# Interface mutations in a minibinder designed against a Brucella HD domain protein

The target was an HD domain-containing protein from Brucella, possibly represented by a single domain. Its site combined helical surfaces with loops exposing hydrophobic side chains and backbone hydrogen-bonding groups.

Target sequence: MNLAQPLDSDLHWPTIAGALSKLARFNGINRGPMLSVAQHCVMGADALANETGNMTFSAFFLLHDAHEALIGEWPRPAVLFLADTLHSTHNIPMQCVRDGVKEVKARLDEVIFRKAGLPQALPFAVKQMDERMLRAETLALFGKNALKNLAVPELPMPKLTGAIKPWAPMKAEEAWLDRLSRYLGIDWRAAA

Starting 91-residue minibinder: MLKSKTILENEETGKKVTVEATIDKKGKVVKLFVKEEGEKEREITIEELAKLFDADVSIEETERDGKPRFFLILKNKKTGNEIIMSGFRKK

The two are predicted to dock like this:
């Protein structure tokens, strides 16, 4: 697959689910089993459905990190380190690196969202839930002191359907595919 | 005619607003009703909806399985934050 020019035929929902279920939140730094990106997407989508009844918000949340199945997670501190390094060594404005990362993600999201029948957009409720999920995950995996030190707005905790306890990859993969059907109406078995 | 009804939140006030939109098969808005918390439902224009949310209002059309899908998008003029309505279907 050419990541710079992905085709709809390059995207396979079971492959995306499998990849997201094996990608660790927080770069796997928490003690114990990893919390997968797939579980993050499922639990946040379920919380949006629970809080709002809006399955469209849940659909966008389920897919908002799907590009990470293709390129992995690019943590903000690592992107900032790269940007700073290129500025100091090659006199590249730091904003160029940040804009490049955004463009890479936007190009992948365009293909993913188009395949899903969604417009290239991201509801504000989804952006907020991502921050709220970060807060809940930080509390569950690292405790109150880590949450207190987290540099994000104090947003309300999401109304989760269950505790944040890391799922095995197979469970996370199956849950993500189930929600793809539930929130987007995608028959991923037929599309294989 | 295709209809969608959903509850949106006004970013400025935090109040919930029930919006019902009717579009034709080309995705053009034909009718809009809003119900704000504590008020009667009323018919409004697209311009009035844009003013209520301080937003640019657009309709986006996508396709899946040979079928068009429509989304009403409100993009806040100050913040760029987006609100999306979907689920337009025959009633």
């Amino acid at each position: 697959m050419n990541l710079a020019q992905p085709l709809d035929s390059d995207l396979h929902w079971p492959t995306i689910a499998g990849a997201l279920s094996k990608l660790a939140r927080f770069n796997g730094i928490n003690r114990g089993p990893m919390l997968s990106v797939a579980q993050h997407c499922v639990m946040g989508a379920d919380a949006l459905a629970n809080e709002t009844g809006n399955m469209t918000f849940s659909a966008f949340f389920l897919l908002h990190d799907a590009h990470e199945a293709l390129i992995g997670e690019w943590p903000r501190p690592a992107v900032l380190f790269l940007a700073d390094t290129l500025h100091s060594t090659h006199n590249i404005p730091m904003q160029c690196v940040r804009d490049g990362v955004k463009e890479v993600k936007a190009r992948l999201d365009e293909v993913i969202f188009r395949k899903a029948g969604l417009p290239q957009a991201l509801p504000f409720a989804v952006k907020q839930m991502d921050e709220r999920m970060l807060r809940a995950e930080t509390l569950a995996l690292f405790g109150k002191n880590a949450l207190k030190n987290l540099a994000v707005p104090e947003l309300p905790m999401p109304k989760l359907t269950g505790a944040i306890k890391p799922w095995a990859p197979m469970k996370a993969e199956e849950a993500w595919l189930d929600r793809l059907s539930r929130y987007l109406g995608i028959d991923w078995r037929a599309a294989a | 005619m295709l209809k969608s009804k959903t509850i949106l939140e006004n970013e400025e006030t935090g109040k919930k607003v029930t919006v019902e939109a009717t579009i034709d098969k080309k995705g053009k808005v034909v009718k809009l009703f809003v119900k704000e918390e504590g008020e009667k439902e009323r018919e409004i224009t697209i311009e009035e909806l844009a003013k209520l949310f301080d937003a640019d209002v657009s309709i986006e059309e996508t396709e899946r399985d040979g079928k068009p899908r429509f989304f009403l998008i409100l993009k806040n003029k100050k913040t760029g934050n987006e609100i999306i309505m979907s689920g337009f279907r025959k009633k």

The starting binder met this site mainly through strands 4 to 6 and a loop, covering much of target Ala116 to Phe124. All structures and binding outcomes were computed, and none was tested experimentally. Each mutant was made from the best design so far and compared with it.

## 1. Threonine 6 to leucine, arginine 64 to leucine and phenylalanine 71 to glutamate

These mutations, in binder strands 1, 4 and 5, were a large predicted loss for binding. No reliable complex emerged. Binder Arg64 had hydrogen-bonded to the backbone of target Ala116, Leu184 and Gly185, while Phe71 had rested against target Leu118 and Pro119. Leucine cannot make those bonds, and glutamate suits a hydrophobic patch poorly, but the individual effects were not separated.

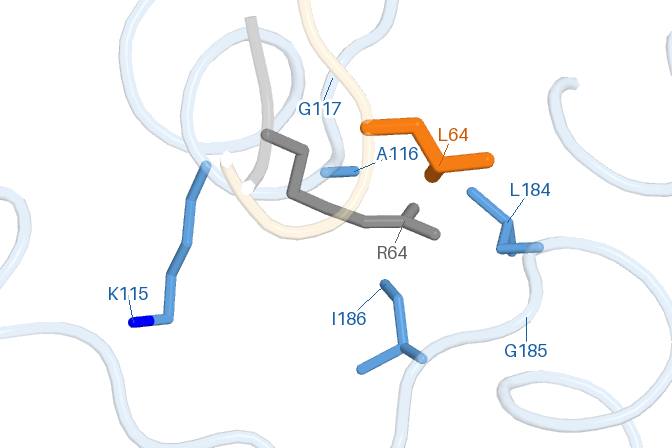
Arginine 64 (gray) to leucine (orange), overlaid on the earlier pose, with target residues including Ala116, Leu184 and Gly185 in blue. These views use one predicted model apiece and draw its polar contacts as dashes; a bond that most other predictions lack is treated as absent in the text.

## 2. Threonine 6 to alanine

There was reason to expect that this mutation made binding neither stronger nor weaker. Binder Thr6 had only grazed target Asn54, and alanine made no stable contact, suggesting that the threonine contributed little. The starting design was retained.

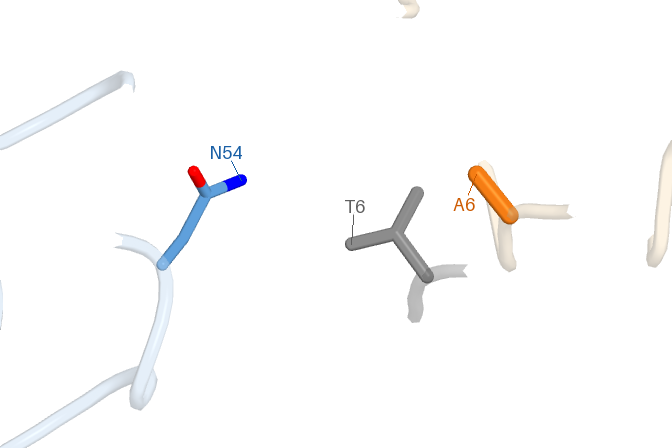
Threonine 6 to alanine, beside target Asn54.

## 3. Phenylalanine 71 to valine

Our calculations indicated that this mutation strongly disfavored complex formation. The mutant could not be placed reliably on the target. Valine is hydrophobic but much smaller, and probably could not cover target Leu118 and Pro119 as the ring had.

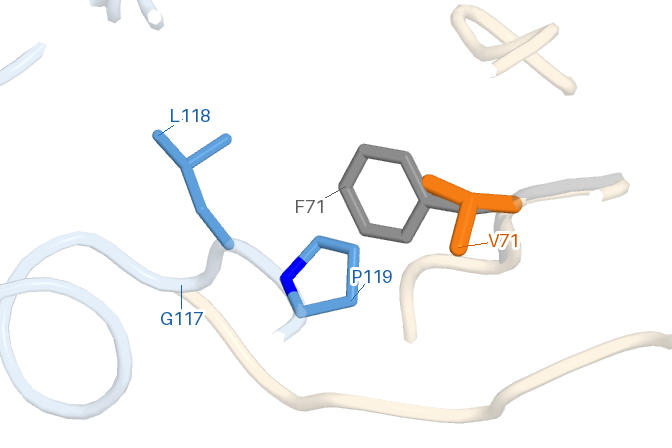
Phenylalanine 71 to valine, overlaid on the earlier pose, with target Gly117, Leu118 and Pro119.

## 4. Phenylalanine 71 to isoleucine

Against the best design so far, this mutant was predicted to bind much more weakly. Its position was again uncertain. Isoleucine is larger than valine and well suited to strands, but lacks the flat aromatic face that often pairs well with proline.

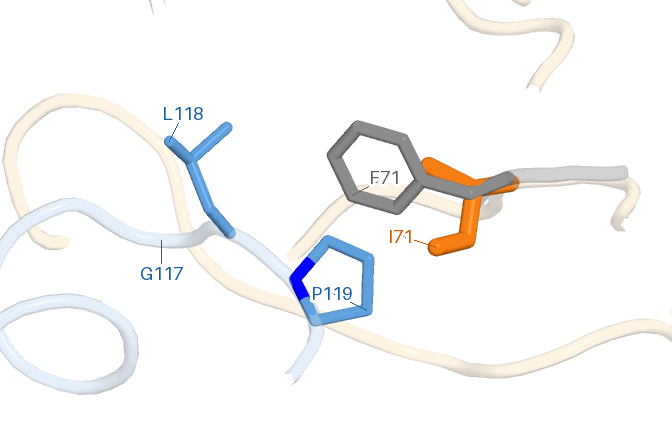
Phenylalanine 71 to isoleucine, overlaid on the earlier pose, with target Gly117, Leu118 and Pro119.

## 5. Phenylalanine 71 to leucine, asparagine 81 to aspartate and isoleucine 84 to methionine

This mutant's predicted engagement with the target faded sharply, leaving no dependable model. Binder Asn81, in a loop, had touched target Phe124, and Ile84, in strand 6, had met target Phe60 and Pro123. Changes at either position could have compounded the loss of the ring at binder position 71.

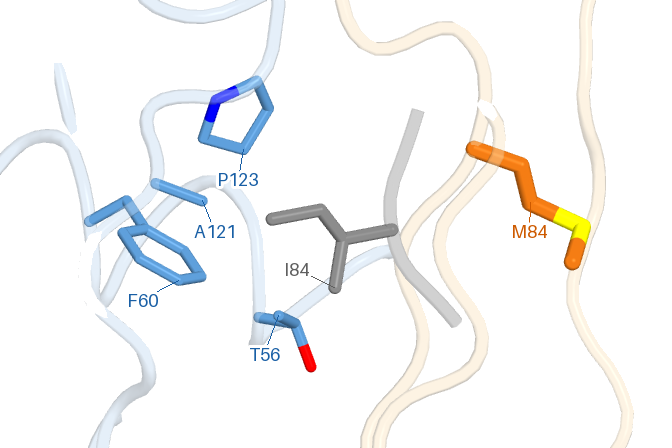
Isoleucine 84 to methionine, overlaid on the earlier pose, with target Thr56, Phe60, Ala121 and Pro123.

## 6. Phenylalanine 71 to leucine

This single mutant behaved in the calculations as a severely compromised binder. It too lacked a credible bound arrangement, so this mutation alone could account for the preceding result. With valine, isoleucine and leucine all faring poorly, hydrophobicity alone appeared insufficient opposite target Leu118 and Pro119.

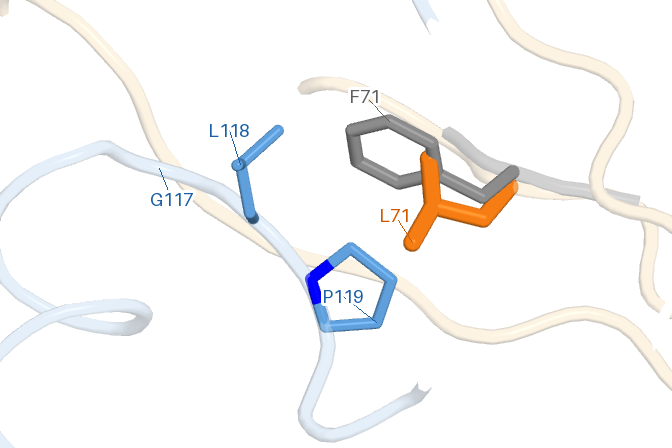
Phenylalanine 71 to leucine, overlaid on the earlier pose, with target Gly117, Leu118 and Pro119.

## 7. Isoleucine 84 to alanine

This mutation was a large predicted gain for binding and was carried forward. Alanine gave up the contacts with target Phe60 and Pro123, but neighboring binder Met85 gained a backbone hydrogen bond to target Asn54. Binder Met85 and Phe71 also settled against target Thr56, which binder Ser86 largely released. Removing bulk may have let strand 6 seat more favorably, outweighing the lost contacts.

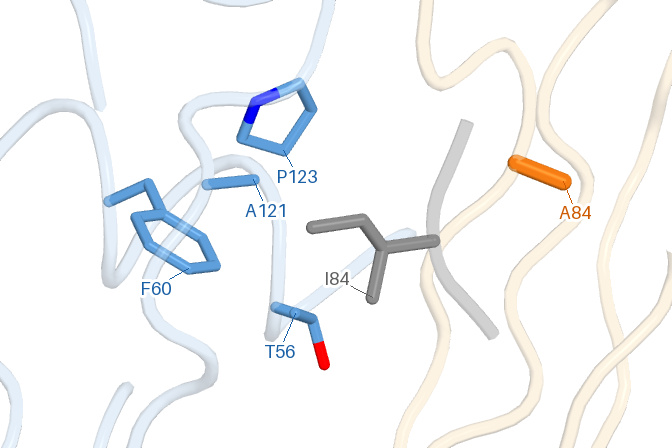
Isoleucine 84 to alanine, with target Thr56, Phe60, Ala121 and Pro123.

## 8. Glutamate 9 to glutamine, arginine 64 to phenylalanine and phenylalanine 71 to tryptophan

There was reason to expect that these mutations made binding much weaker. Binder position 9, in strand 1, had no persistent contact before or after. Binder Phe64 lost arginine's hydrogen bonds, while Trp71 kept phenylalanine's partners. Binder Glu60 and Arg69 also parted from target Pro119 and Gly117, respectively. The larger ring at position 71 may have displaced its neighbors, although it was not tested alone.

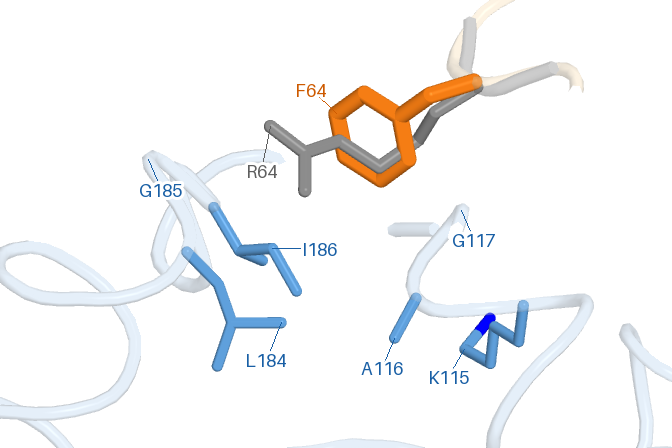
Arginine 64 to phenylalanine, with target residues including Ala116, Gly117 and Ile186.

## 9. Glutamate 63 to serine, arginine 64 to phenylalanine and methionine 85 to valine

Our calculations indicated that this combination was roughly neutral toward complex formation, and it was not kept. Binder position 63, in strand 4, remained peripheral, Phe64 again lacked arginine's bonds, and Val85 no longer reached target Pro119 or Ala121. New hydrogen bonds from binder Thr6, Arg69 and Glu82 may have compensated. Tolerance of Phe64 here pointed tentatively to Trp71 as the preceding mutant's liability.

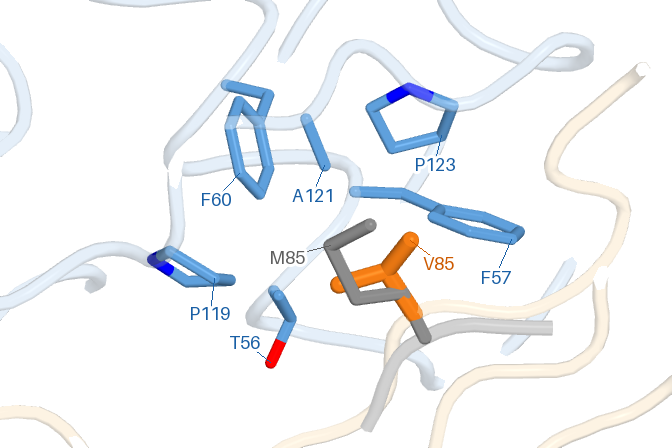
Methionine 85 to valine, with target residues including Thr56, Phe60, Pro119 and Pro123.

## 10. Asparagine 81 to methionine, glutamate 82 to tryptophan and methionine 85 to tryptophan

This mutant's computed engagement with the target fell steeply, and no trustworthy complex was obtained. Binder Met85 had nestled among target Thr56, Phe60, Pro119, Ala121 and Pro123, where a rigid indole might fit less readily than a flexible chain. The loop mutations, beside target Ala121 and Phe124, could also have contributed.

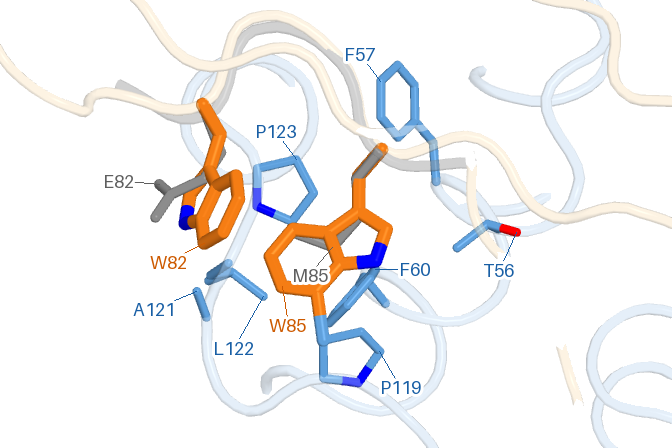
Methionine 85 and glutamate 82 each to tryptophan, with target residues including Phe60, Ala121 and Pro123.

## 11. Threonine 6 to serine

Against the best design so far, this mutant was predicted to be about equivalent, and it was not adopted. Removing the methyl group cost only a glancing contact with target Asn54, echoing the alanine result.

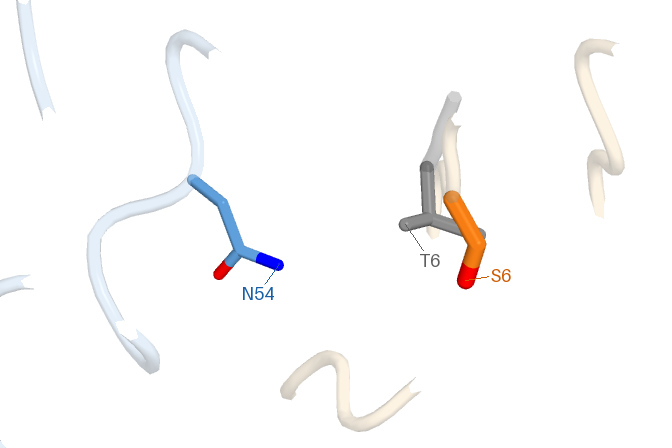
Threonine 6 to serine, beside target Asn54.

## 12. Threonine 6 to serine, glutamate 82 to tyrosine and serine 86 to glutamine

This mutant behaved in the calculations as an improved binder, and all three mutations were carried forward. Strand 1 joined the interface: binder Ser6 hydrogen-bonded to target Asn54, Ile7 paired backbones with target Thr52, and Leu8 met target Phe57. Binder Tyr82 preserved glutamate's contacts with target Ala121 and Phe124, while Gln86 only skimmed the surface. The broader interface plausibly explained the gain. Serine alone had been neutral, so at least one accompanying mutation appeared necessary.

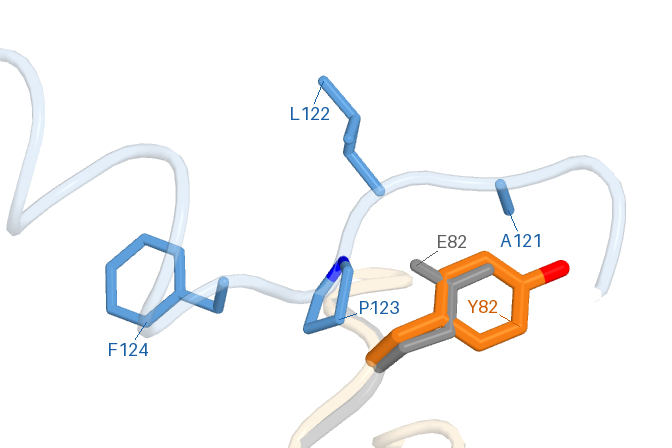
Glutamate 82 to tyrosine, with target Ala121, Leu122, Pro123 and Phe124.

## 13. Asparagine 81 to leucine

This mutation was a predicted loss for binding. Both side chains lay against target Phe124, so the contacts did not explain the result. Asparagine may better support the binder loop, since it adopts backbone conformations that leucine disfavors.

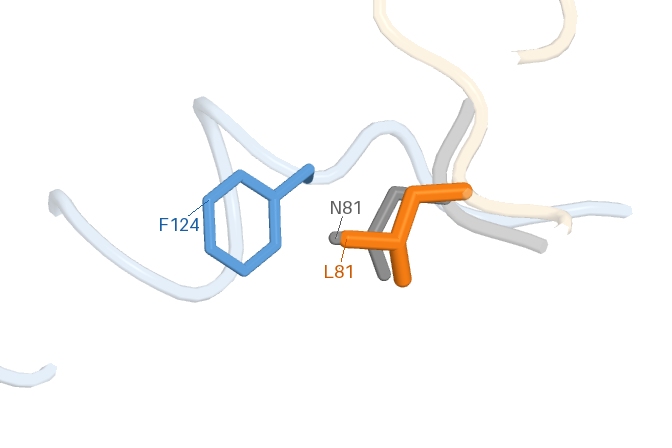
Asparagine 81 to leucine, beside target Phe124.

## 14. Threonine 62 to phenylalanine, arginine 64 to leucine and phenylalanine 71 to tyrosine

There was reason to expect that these mutations made binding far weaker. In binder strand 4, Phe62 and Leu64 made nonpolar contacts but forfeited hydrogen bonds to the backbone of target Gly117, Ala116 and Leu184. Binder Tyr71 bonded to target Gly117, while binder Arg69 shifted from there to target Leu184. The new contacts apparently could not replace the original network, though no single mutation could be blamed.

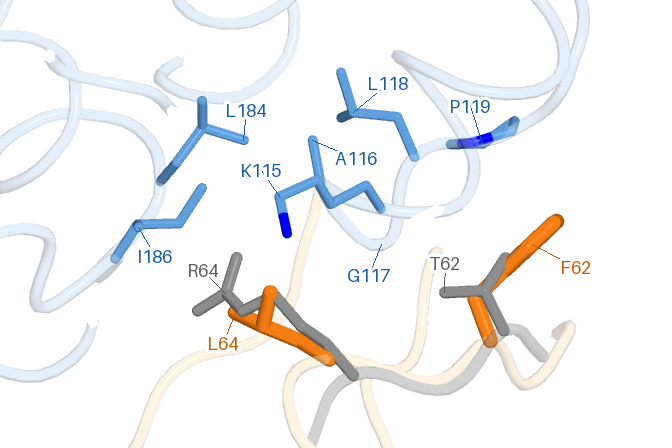
Arginine 64 to leucine and threonine 62 to phenylalanine, with target residues including Ala116, Gly117, Pro119 and Leu184.

## 15. Isoleucine 7 to threonine

Our calculations indicated that this strand 1 mutation disfavored complex formation. Both the backbone pairing and the packing with target Thr52 persisted, leaving no evident cause among the contacts. The smaller, more polar threonine may have buried less hydrophobic surface.

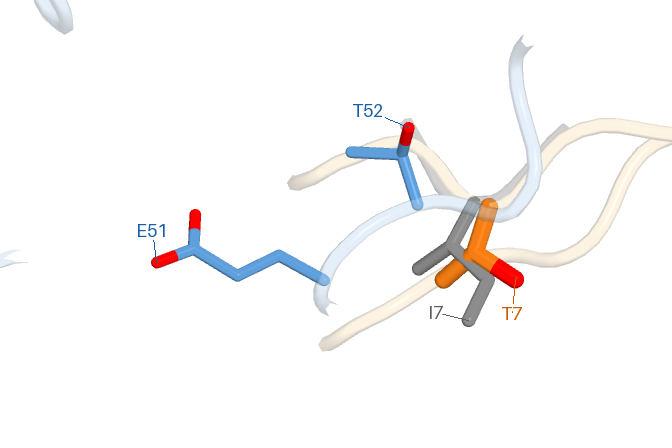
Isoleucine 7 to threonine, with target Glu51 and Thr52.

## 16. Serine 6 to threonine, asparagine 81 to arginine and methionine 85 to tryptophan

Against the best design so far, this mutant was predicted to bind far more weakly. Binder positions 6 and 81 kept their partners, and Trp85 added contacts with target Thr56 and Phe57, so lost contacts offered no explanation. Crowding by tryptophan or a less favorable loop without Asn81 was possible, but these were not distinguished.

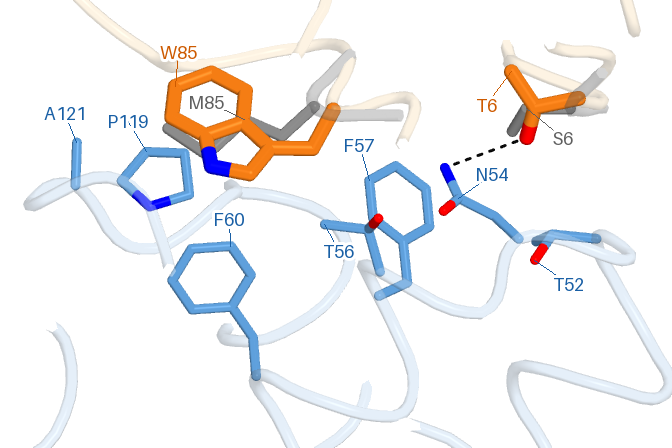
Methionine 85 to tryptophan and serine 6 to threonine, with target residues including Asn54, Thr56, Phe57 and Phe60.

## Final design and the target's preferences

The best design overall was mutant 12, predicted to bind far better than the start. It carried threonine 6 to serine, glutamate 82 to tyrosine, isoleucine 84 to alanine and serine 86 to glutamine.

Final sequence: MLKSKSILENEETGKKVTVEATIDKKGKVVKLFVKEEGEKEREITIEELAKLFDADVSIEETERDGKPRFFLILKNKKTGNYIAMQGFRKK

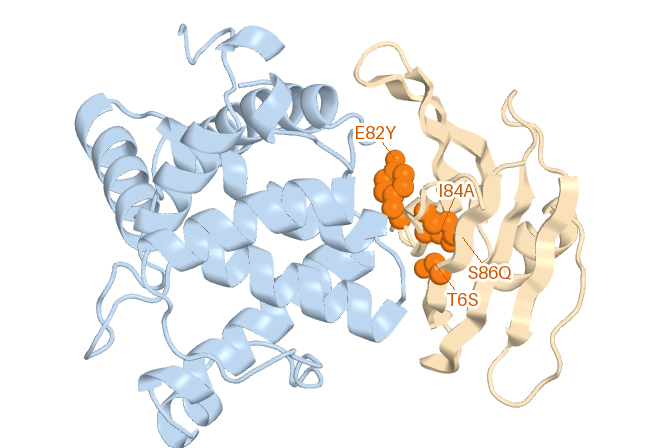
The final complex, with the target in pale blue, the binder in pale orange and side chains that differ from the start as orange spheres.

The predictions most clearly favored phenylalanine at binder position 71, against target Thr56, Leu118 and Pro119, and a small residue at position 84. Beside it, flexible Met85 covered the hydrophobic patch around target Phe60, although valine was tolerated in one combination. At the edges, the predictions preferred binder Asn81 to leucine near target Phe124, and binder Ile7 to threonine against target Thr52. The best model also used polar side chains at binder positions 62, 64 and 69 to hydrogen-bond to the target backbone, though Arg64 was replaceable in one background.

The predictions argued against aliphatic residues at binder position 71. Less certainly, because the evidence came from combined mutations, they disfavored glutamate, tyrosine or tryptophan there, tryptophan at 85, and nonpolar residues at both 62 and 64. Overall, they appeared to reward a well-seated sheet more than added side-chain bulk.